User: What chemical problem does this site on an MmcQ/YjbR family DNA-binding protein from Weiservirinae pose for a nanobody?

Advisor: The site is mostly beta strands and loops, where greasy side chains lie among charges and exposed backbone. A binder has to cover the former while replacing the water that satisfies the latter. All structures and binding effects here are computed, not measured.

User: These are the sequences, each numbered sequentially rather than by an antibody scheme.

Target: MSSFTANDRVAQTILDQIGVPTLMRLGAHKVTRYLDAVTFNVKLAMPGQSRGRIMLAKVTLTPADTYNVSIGYLQRKTLDWVSLTDAEGVYVDSMVEIFRRHAKLA

Starting nanobody, our first baseline: QVQLVESGGGLAQAGGSLRLSCAASGRTFSIIAMAWFRQPPGKEREFVAAGFWSFGSTYYADSVKGRFTISRDNAKNTVYLQMNSLKPEDTAVYYCAADEGLRGLKVENFKYWGQGTQVTVSS

Predicted structure:
Amino acid sequence: MSSFTANDRVAQTILDQIGVPTLMRLGAHKVTRYLDAVTFNVKLAMPGQSRGRIMLAKVTLTPADTYNVSIGYLQRKTLDWVSLTDAEGVYVDSMVEIFRRHAKLA
Amino acid sequence: QVQLVESGGGLAQAGGSLRLSCAASGRTFSIIAMAWFRQPPGKEREFVAAGFWSFGSTYYADSVKGRFTISRDNAKNTVYLQMNSLKPEDTAVYYCAADEGLRGLKVENFKYWGQGTQVTVSS
Repeated sequence: MSSFTANDRVAQTILDQIGVPTLMRLGAHKVTRYLDAVTFNVKLAMPGQSRGRIMLAKVTLTPADTYNVSIGYLQRKTLDWVSLTDAEGVYVDSMVEIFRRHAKLA
Repeated sequence: QVQLVESGGGLAQAGGSLRLSCAASGRTFSIIAMAWFRQPPGKEREFVAAGFWSFGSTYYADSVKGRFTISRDNAKNTVYLQMNSLKPEDTAVYYCAADEGLRGLKVENFKYWGQGTQVTVSS
């Protein structure tokens, strides 16, 4: 990644691509914009669990015009990262579908 | 491409206080986690405190909870460790660490490290 001027364009584009209805269903909050990424909290459940928890999400646009998506939480007692999603090098349609699937939008 | 510089270490009396600073410079726009670790004499480096500032989350080792506070200056990529009620067992080299990813808070999870600053607490 070369030197960039600070701006919010990438982060806002990612949010627009995911879409407000999906973000609202996920309980998205504490949105932070980075040069090549956006982070936010969501409420999601791990596979096999019905109770949701607050998770940390980061979506990064790579220099190859693909996306990396990380969603999970920090285990408080062990300080291990517990991953729900770890997708690397996916295109926009797959990135959006990750969030739509979690929000159960059809 | 990220440099971390610690400062504020030194000698303190038991029950006293010190404030450590860690300034990040270089390509810091991708840093989402900053943490403090320490290495007591003859022991391995251990976790002290961390912040995922964009998520509003802070974490503390049980041994320092209630005595140490991690914070940051919102205007710059600088984090602080306020150390109160110091004990001789807090004697260690304190290291600042930073990372770009959503990972655990263990030594192997951090990409960038400072040089360390010595904290010595006498009885």

The first round makes S54D and L102W in the binder. Ser54 in CDR2 hydrogen-bonds to target Thr32, Tyr34 and Thr39; Leu102 in CDR3 rests on target Leu56, Ala57, Lys58, Ser70 and Trp81. Does the pair strengthen or weaken the complex?

Advisor: It is predicted to weaken it greatly, leaving no reliable binding arrangement. Tryptophan may be too bulky, or aspartate costly to bury. The baseline stays.

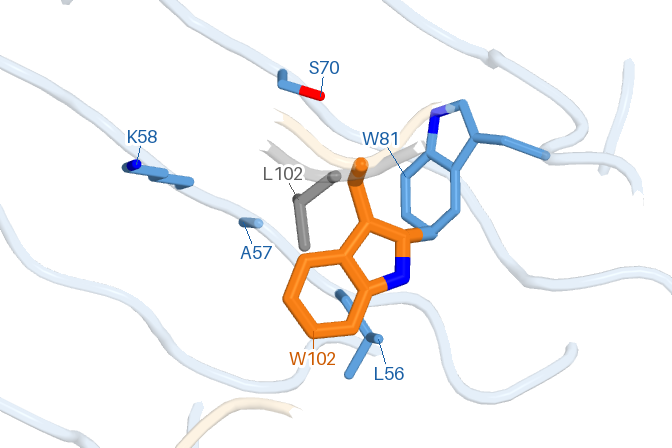
L102W beside target Leu56, Lys58 and Trp81, with the old side chain gray, the new one orange and target residues blue. In every panel, a dashed line is a polar contact in that particular model; the text follows the consensus of the predictions, so the two can differ.

User: In CDR1, Phe29 lies against target Leu35 and Ser30 grazes target Lys58. Are F29H and S30A expected to increase affinity?

Advisor: No; little change is expected, so neither is kept. His29 still meets Leu35 and Ala30 makes only glancing contact, suggesting that phenylalanine is dispensable here.

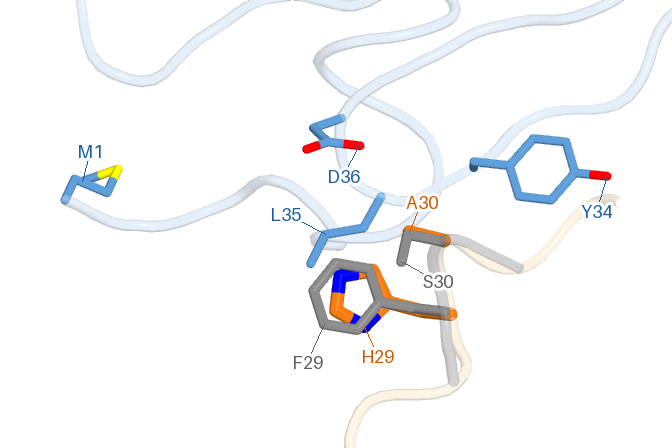
F29H and S30A near target Tyr34, Leu35 and Asp36.

User: Arg27 in CDR1 has no lasting contact, while Leu102 covers the target's Leu56–Trp81 patch. Are R27Y and L102S tolerated without loss of affinity?

Advisor: No, a large loss is predicted, with no dependable pose. Small, polar serine probably leaves the patch uncovered, though Tyr27 could contribute.

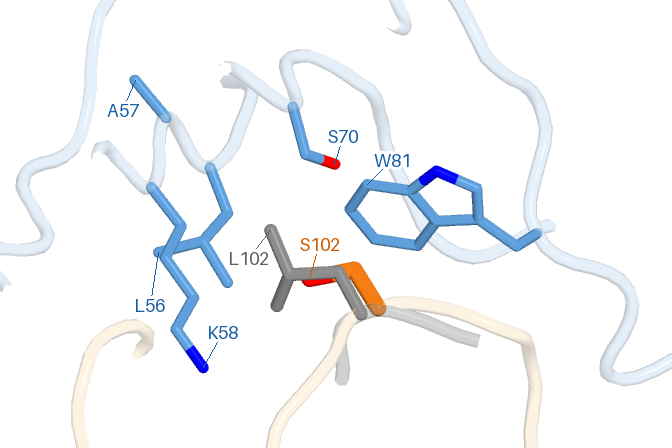
L102S with target Leu56, Ser70 and Trp81.

User: Ile32 in CDR1 touches target Tyr34 and Lys58; Phe55 in CDR2 touches target Thr39, Phe40 and Leu56. Do I32Q and F55M strengthen or weaken binding?

Advisor: They weaken it in the prediction. Gln32 loses contact, and the binder shifts, bringing Met55 onto target Leu56, Lys58, Ser70 and Trp81. A new backbone bond from binder Arg103 to Trp81 apparently cannot offset the disturbed packing.

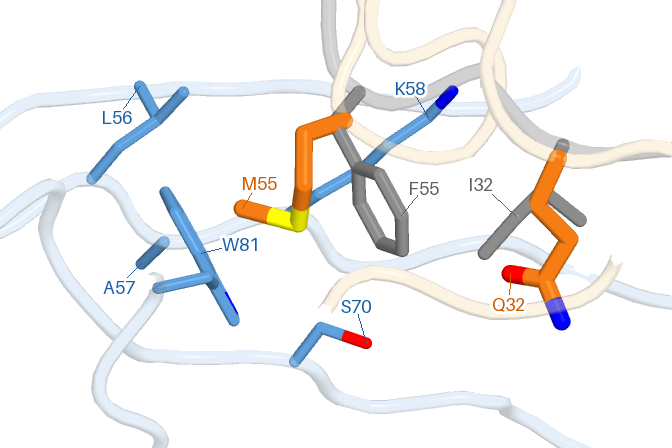
F55M and I32Q, with the old binder overlaid on the new pose, near target Leu56, Lys58 and Trp81.

User: Binder Phe55 and Leu102 share target Leu56. Are F55L and L102I expected to increase affinity?

Advisor: No; a steep decrease is expected, and no convincing pose emerges. Both replacements are hydrophobic, so shape probably matters at one or both positions.

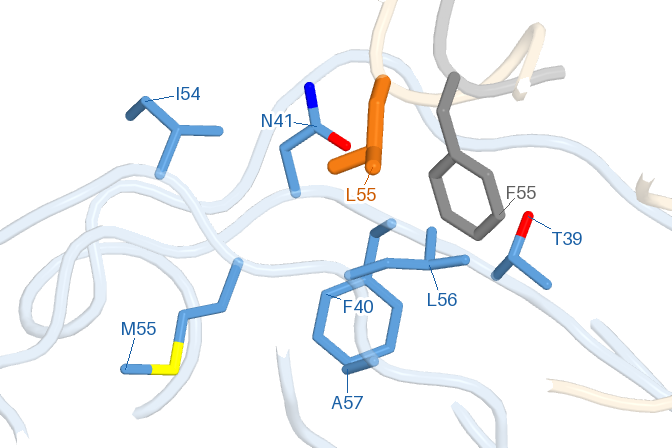
F55L near target Thr39, Phe40 and Leu56.

User: Gly56 in CDR2 just brushes target Lys30, and Arg103 in CDR3 skims target Leu74 and Trp81. Are G56D and R103G tolerated?

Advisor: Yes, with predicted affinity about unchanged, so the baseline stands. Contacts remain marginal, and Asp56 forms no salt bridge with Lys30. Both positions seem peripheral.

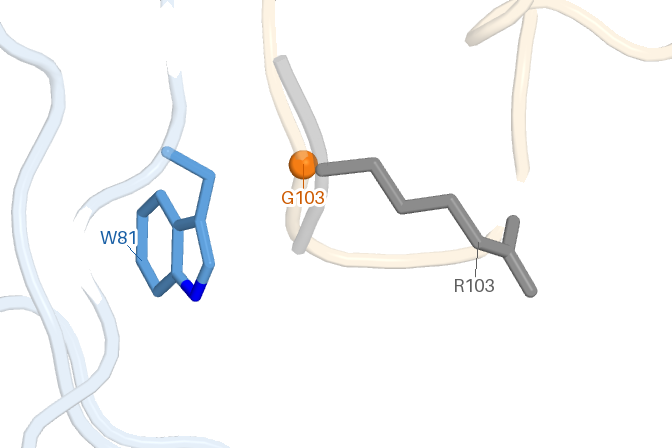
R103G beside target Trp81.

User: Do S54I and L102S strengthen or weaken the complex? Binder Ser54 bonds to target Tyr34 and Thr39, and Leu102 reaches target Trp81.

Advisor: They are predicted to weaken it severely, without a trustworthy pose. Isoleucine lacks serine's bonding hydroxyl, but L102S also appeared in an earlier loss and might suffice alone.

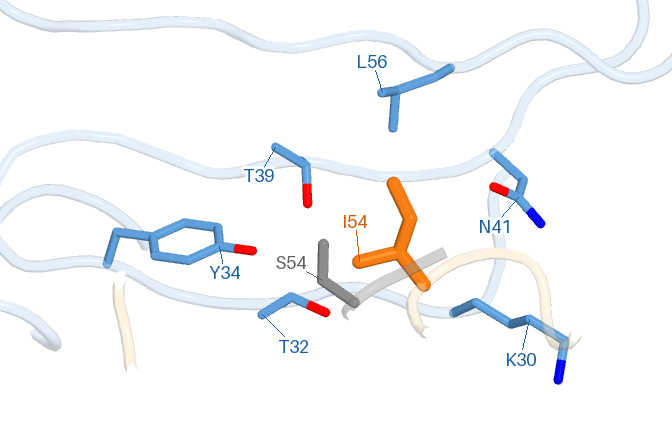
S54I among target Thr32, Tyr34 and Thr39.

User: Binder Ser30 hardly reaches target Lys58, and Phe52 in CDR2 sits on target Leu56. Are S30N and F52H expected to increase affinity?

Advisor: Yes, an increase is expected, and both enter the baseline. Asn30 hydrogen-bonds to the backbone of target Leu35 and Asp36. His52 only grazes Leu56, while binder Ser54 leaves target Thr32 to nestle against Thr39 and Leu56. The longer amide reaching exposed backbone is a plausible cause, though the mutations are not separated.

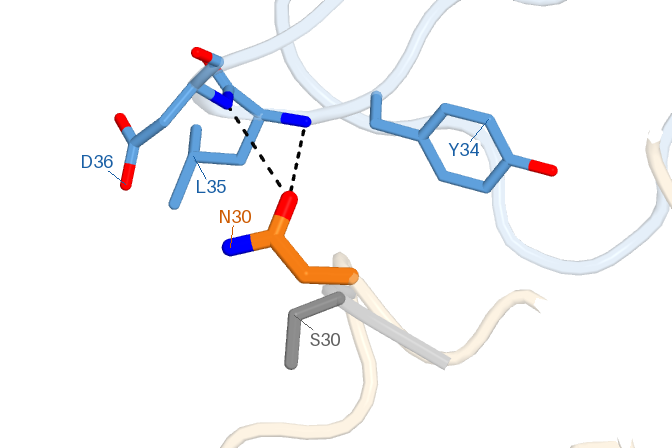
S30N beside target Tyr34, Leu35 and Asp36.

User: Phe55 now covers target Leu56, Leu74 and Trp81, and CDR2's Tyr59 covers target Leu74, Arg76 and Leu79. Are F55T and Y59G tolerated?

Advisor: No, predicted affinity drops sharply. Thr55 retains only Leu56, and Gly59 has no stable contact. Removing both rings probably exposes too much greasy surface.

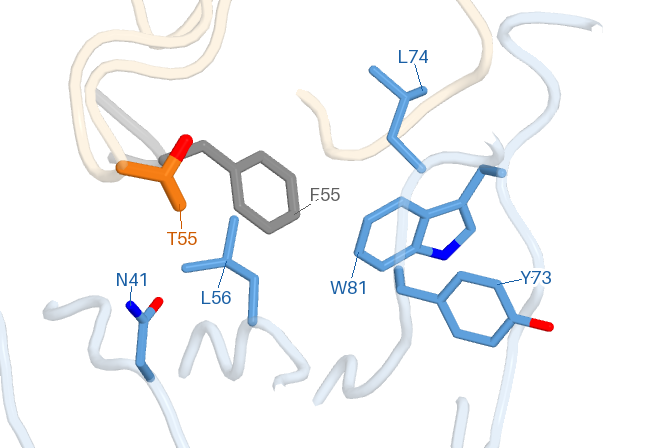
F55T near target Leu56, Leu74 and Trp81.

User: Phe29 leans on target Leu35, and Gly101 in CDR3 scarcely meets target Lys58. Do F29S and G101E strengthen or weaken the complex?

Advisor: They strengthen it in the model and join the baseline. Ser29 still touches Leu35 and adds a backbone-to-backbone hydrogen bond, while Glu101 forms a salt bridge with Lys58. Binder Asn30 and Ser54 gain bonds to target Asp36 and Tyr34, respectively. A closer-fitting CDR1 and the charge pairing may both help.

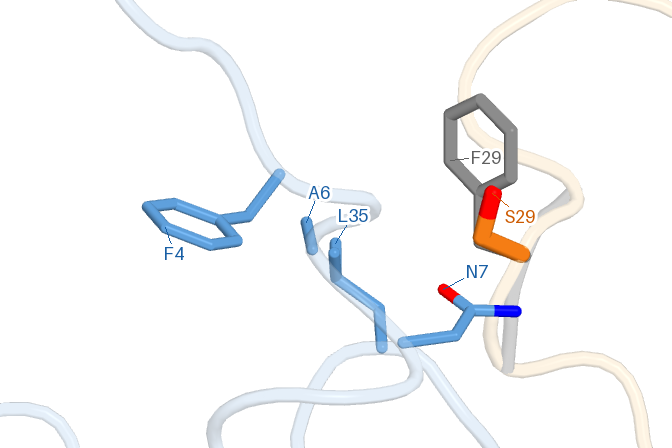
F29S near target Phe4, Asn7 and Leu35.

User: Binder Arg27 remains free, while Tyr59 spans target Leu74, Arg76 and Leu79. Are R27M and Y59Q expected to increase affinity?

Advisor: No; a large decrease is expected. Met27 stays unengaged. Gln59 hydrogen-bonds to Arg76 but loses Leu79, and binder Ser29 loses its backbone bond. A polar link seems a poor substitute for the ring's breadth.

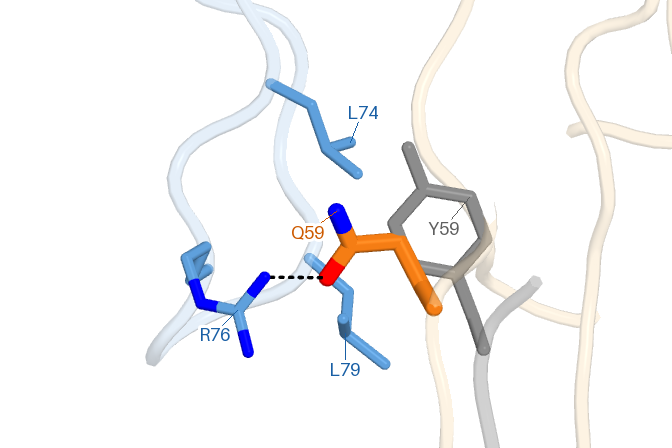
Y59Q with target Leu74, Arg76 and Leu79.

User: Binder Asn30 bonds to target Leu35 and Asp36, and Arg103 lightly touches target Leu74 and Trp81. Are N30K and R103F tolerated?

Advisor: No, much of the predicted affinity goes. Lys30 makes a salt bridge with Asp36 but gives up the backbone bonds, and binder Glu101 loses its bridge. Phe103 merely brushes Trp81. Charge alone apparently cannot replace the amide's fit.

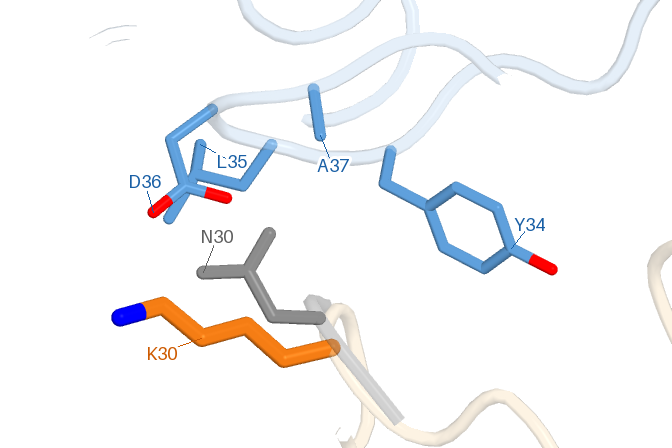
N30K near target Leu35, Asp36 and Ala37.

User: Binder Ile32 rests on target Tyr34, and Leu102 on target Leu56, Lys58, Ser70 and Trp81. Do I32A and L102P strengthen or weaken binding?

Advisor: The prediction weakens drastically. Ala32 scarcely reaches Tyr34, Pro102 disengages, and several hydrogen bonds elsewhere disappear. Both side chains are probably too short, and proline may distort CDR3.

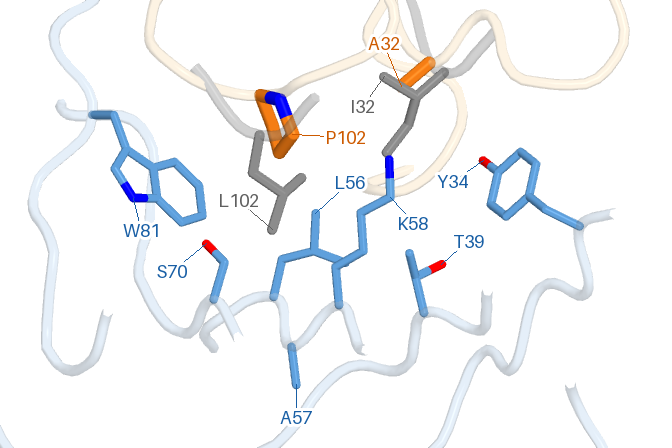
L102P and I32A with target Tyr34, Leu56 and Trp81.

User: Target Tyr34 supports binder Ile32, while CDR2's Trp53 skirts both it and target Thr32. Are I32F and W53Y expected to increase affinity?

Advisor: No; a major decrease is expected. Phe32 moves onto target Thr39 and Leu56, and Tyr53 settles on Tyr34. Binder Ser54 loses its bonds to Tyr34, and Asn30 its bond to target Leu35, so the rings may crowd out polar contacts.

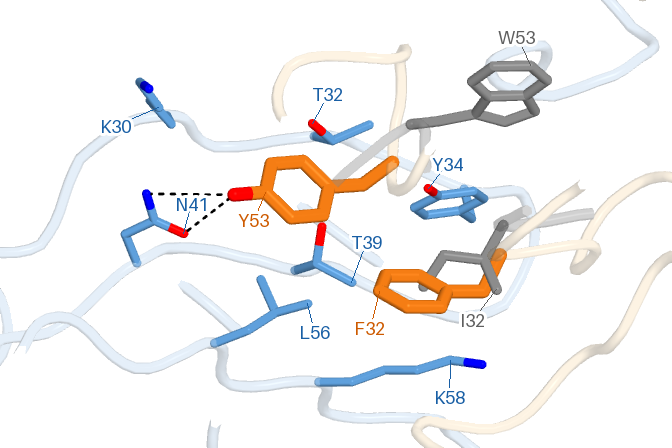
I32F and W53Y near target Tyr34, Thr39 and Leu56.

User: Binder Ser29 and Asn30 hydrogen-bond to the target's Leu35–Asp36 loop. Are the reversions S29F and N30S tolerated?

Advisor: No, the predicted loss is large. Phe29 touches Leu35 without the backbone bond, and Ser30 only grazes target Tyr34. His52 and Glu101 remain in the binder, so the CDR1 pair matters in this setting.

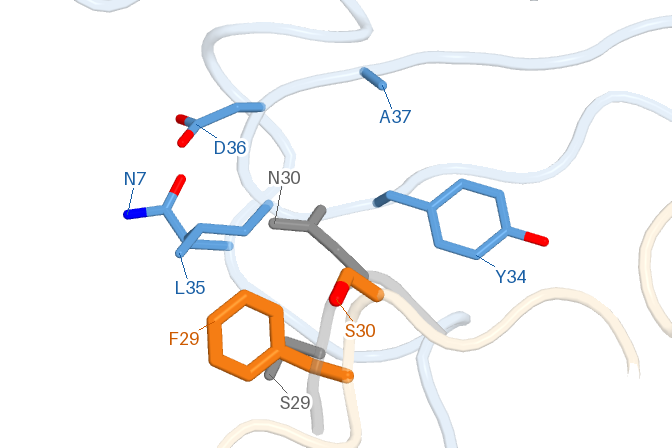
S29F and N30S beside target Tyr34, Leu35 and Asp36.

User: Binder Glu101 pairs with target Lys58, which Leu102 also touches. Do E101T and L102R strengthen or weaken the complex?

Advisor: They are computed to weaken it heavily, with no credible pose. Threonine cannot make the salt bridge, and arginine likely puts positive charge on a greasy patch beside Lys58.

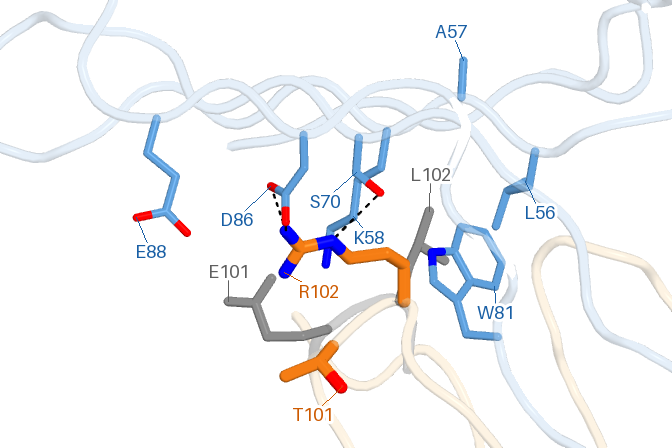
L102R and E101T near target Leu56, Lys58 and Trp81.

User: Binder Tyr59 reaches target Leu74, Arg76 and Leu79; Leu102 reaches target Leu56, Lys58, Ser70 and Trp81. Are Y59I and L102I expected to increase affinity?

Advisor: No; a pronounced decrease is expected. Ile59 loses Leu79, Ile102 loses Ser70, and backbone bonds from binder Ser29 and Ser54 vanish. Isoleucine branches close to the backbone and may lack the necessary reach.

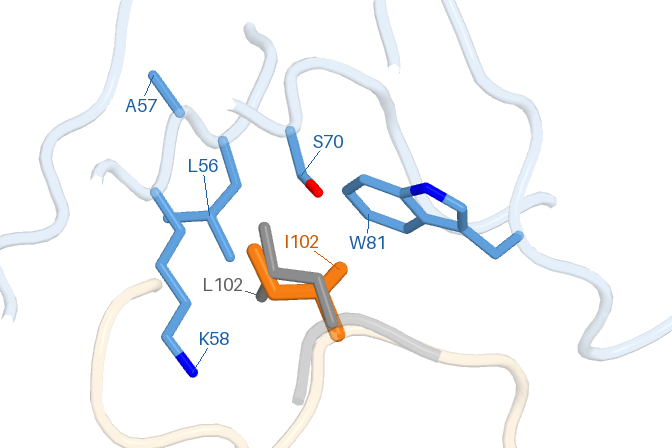
L102I with target Leu56, Ser70 and Trp81.

User: Which design comes out best?

Advisor: The baseline carrying F29S, S30N, F52H and G101E, predicted to bind far better than the start through a confidently modelled interface.

Final sequence: QVQLVESGGGLAQAGGSLRLSCAASGRTSNIIAMAWFRQPPGKEREFVAAGHWSFGSTYYADSVKGRFTISRDNAKNTVYLQMNSLKPEDTAVYYCAADEELRGLKVENFKYWGQGTQVTVSS

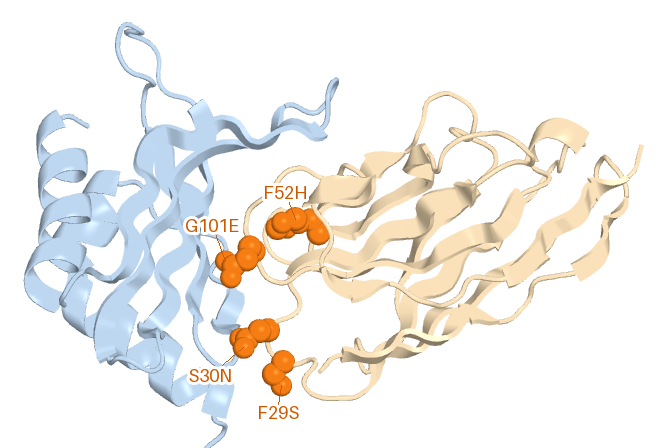
The whole final complex, with the target pale blue, the binder pale orange and side chains that differ from the start as orange spheres.

User: What does this target want from a binder?

Advisor: The predictions favor a fitted hydrophobic center: binder Leu102 and Phe55 over target Leu56 and Trp81, with Tyr59, Leu105 and framework Phe47 covering the Leu74–Leu79 surface. Ile32 supplies a medium-sized nonpolar contact with target Tyr34.

Around that, they favor compact polar residues, with binder Ser29 and Asn30 at target Leu35 and Asp36, and Ser54 at target Tyr34 and Thr39. Charges pair up too: binder Glu101 with target Lys58, and binder Lys106 with target Asp80.

They argue against replacing Leu102, even with isoleucine, removing the rings at 55 and 59, resizing Ile32, or trading Asn30's backbone bonds for a salt bridge. Because mutations came in pairs, each single-position preference remains an inference.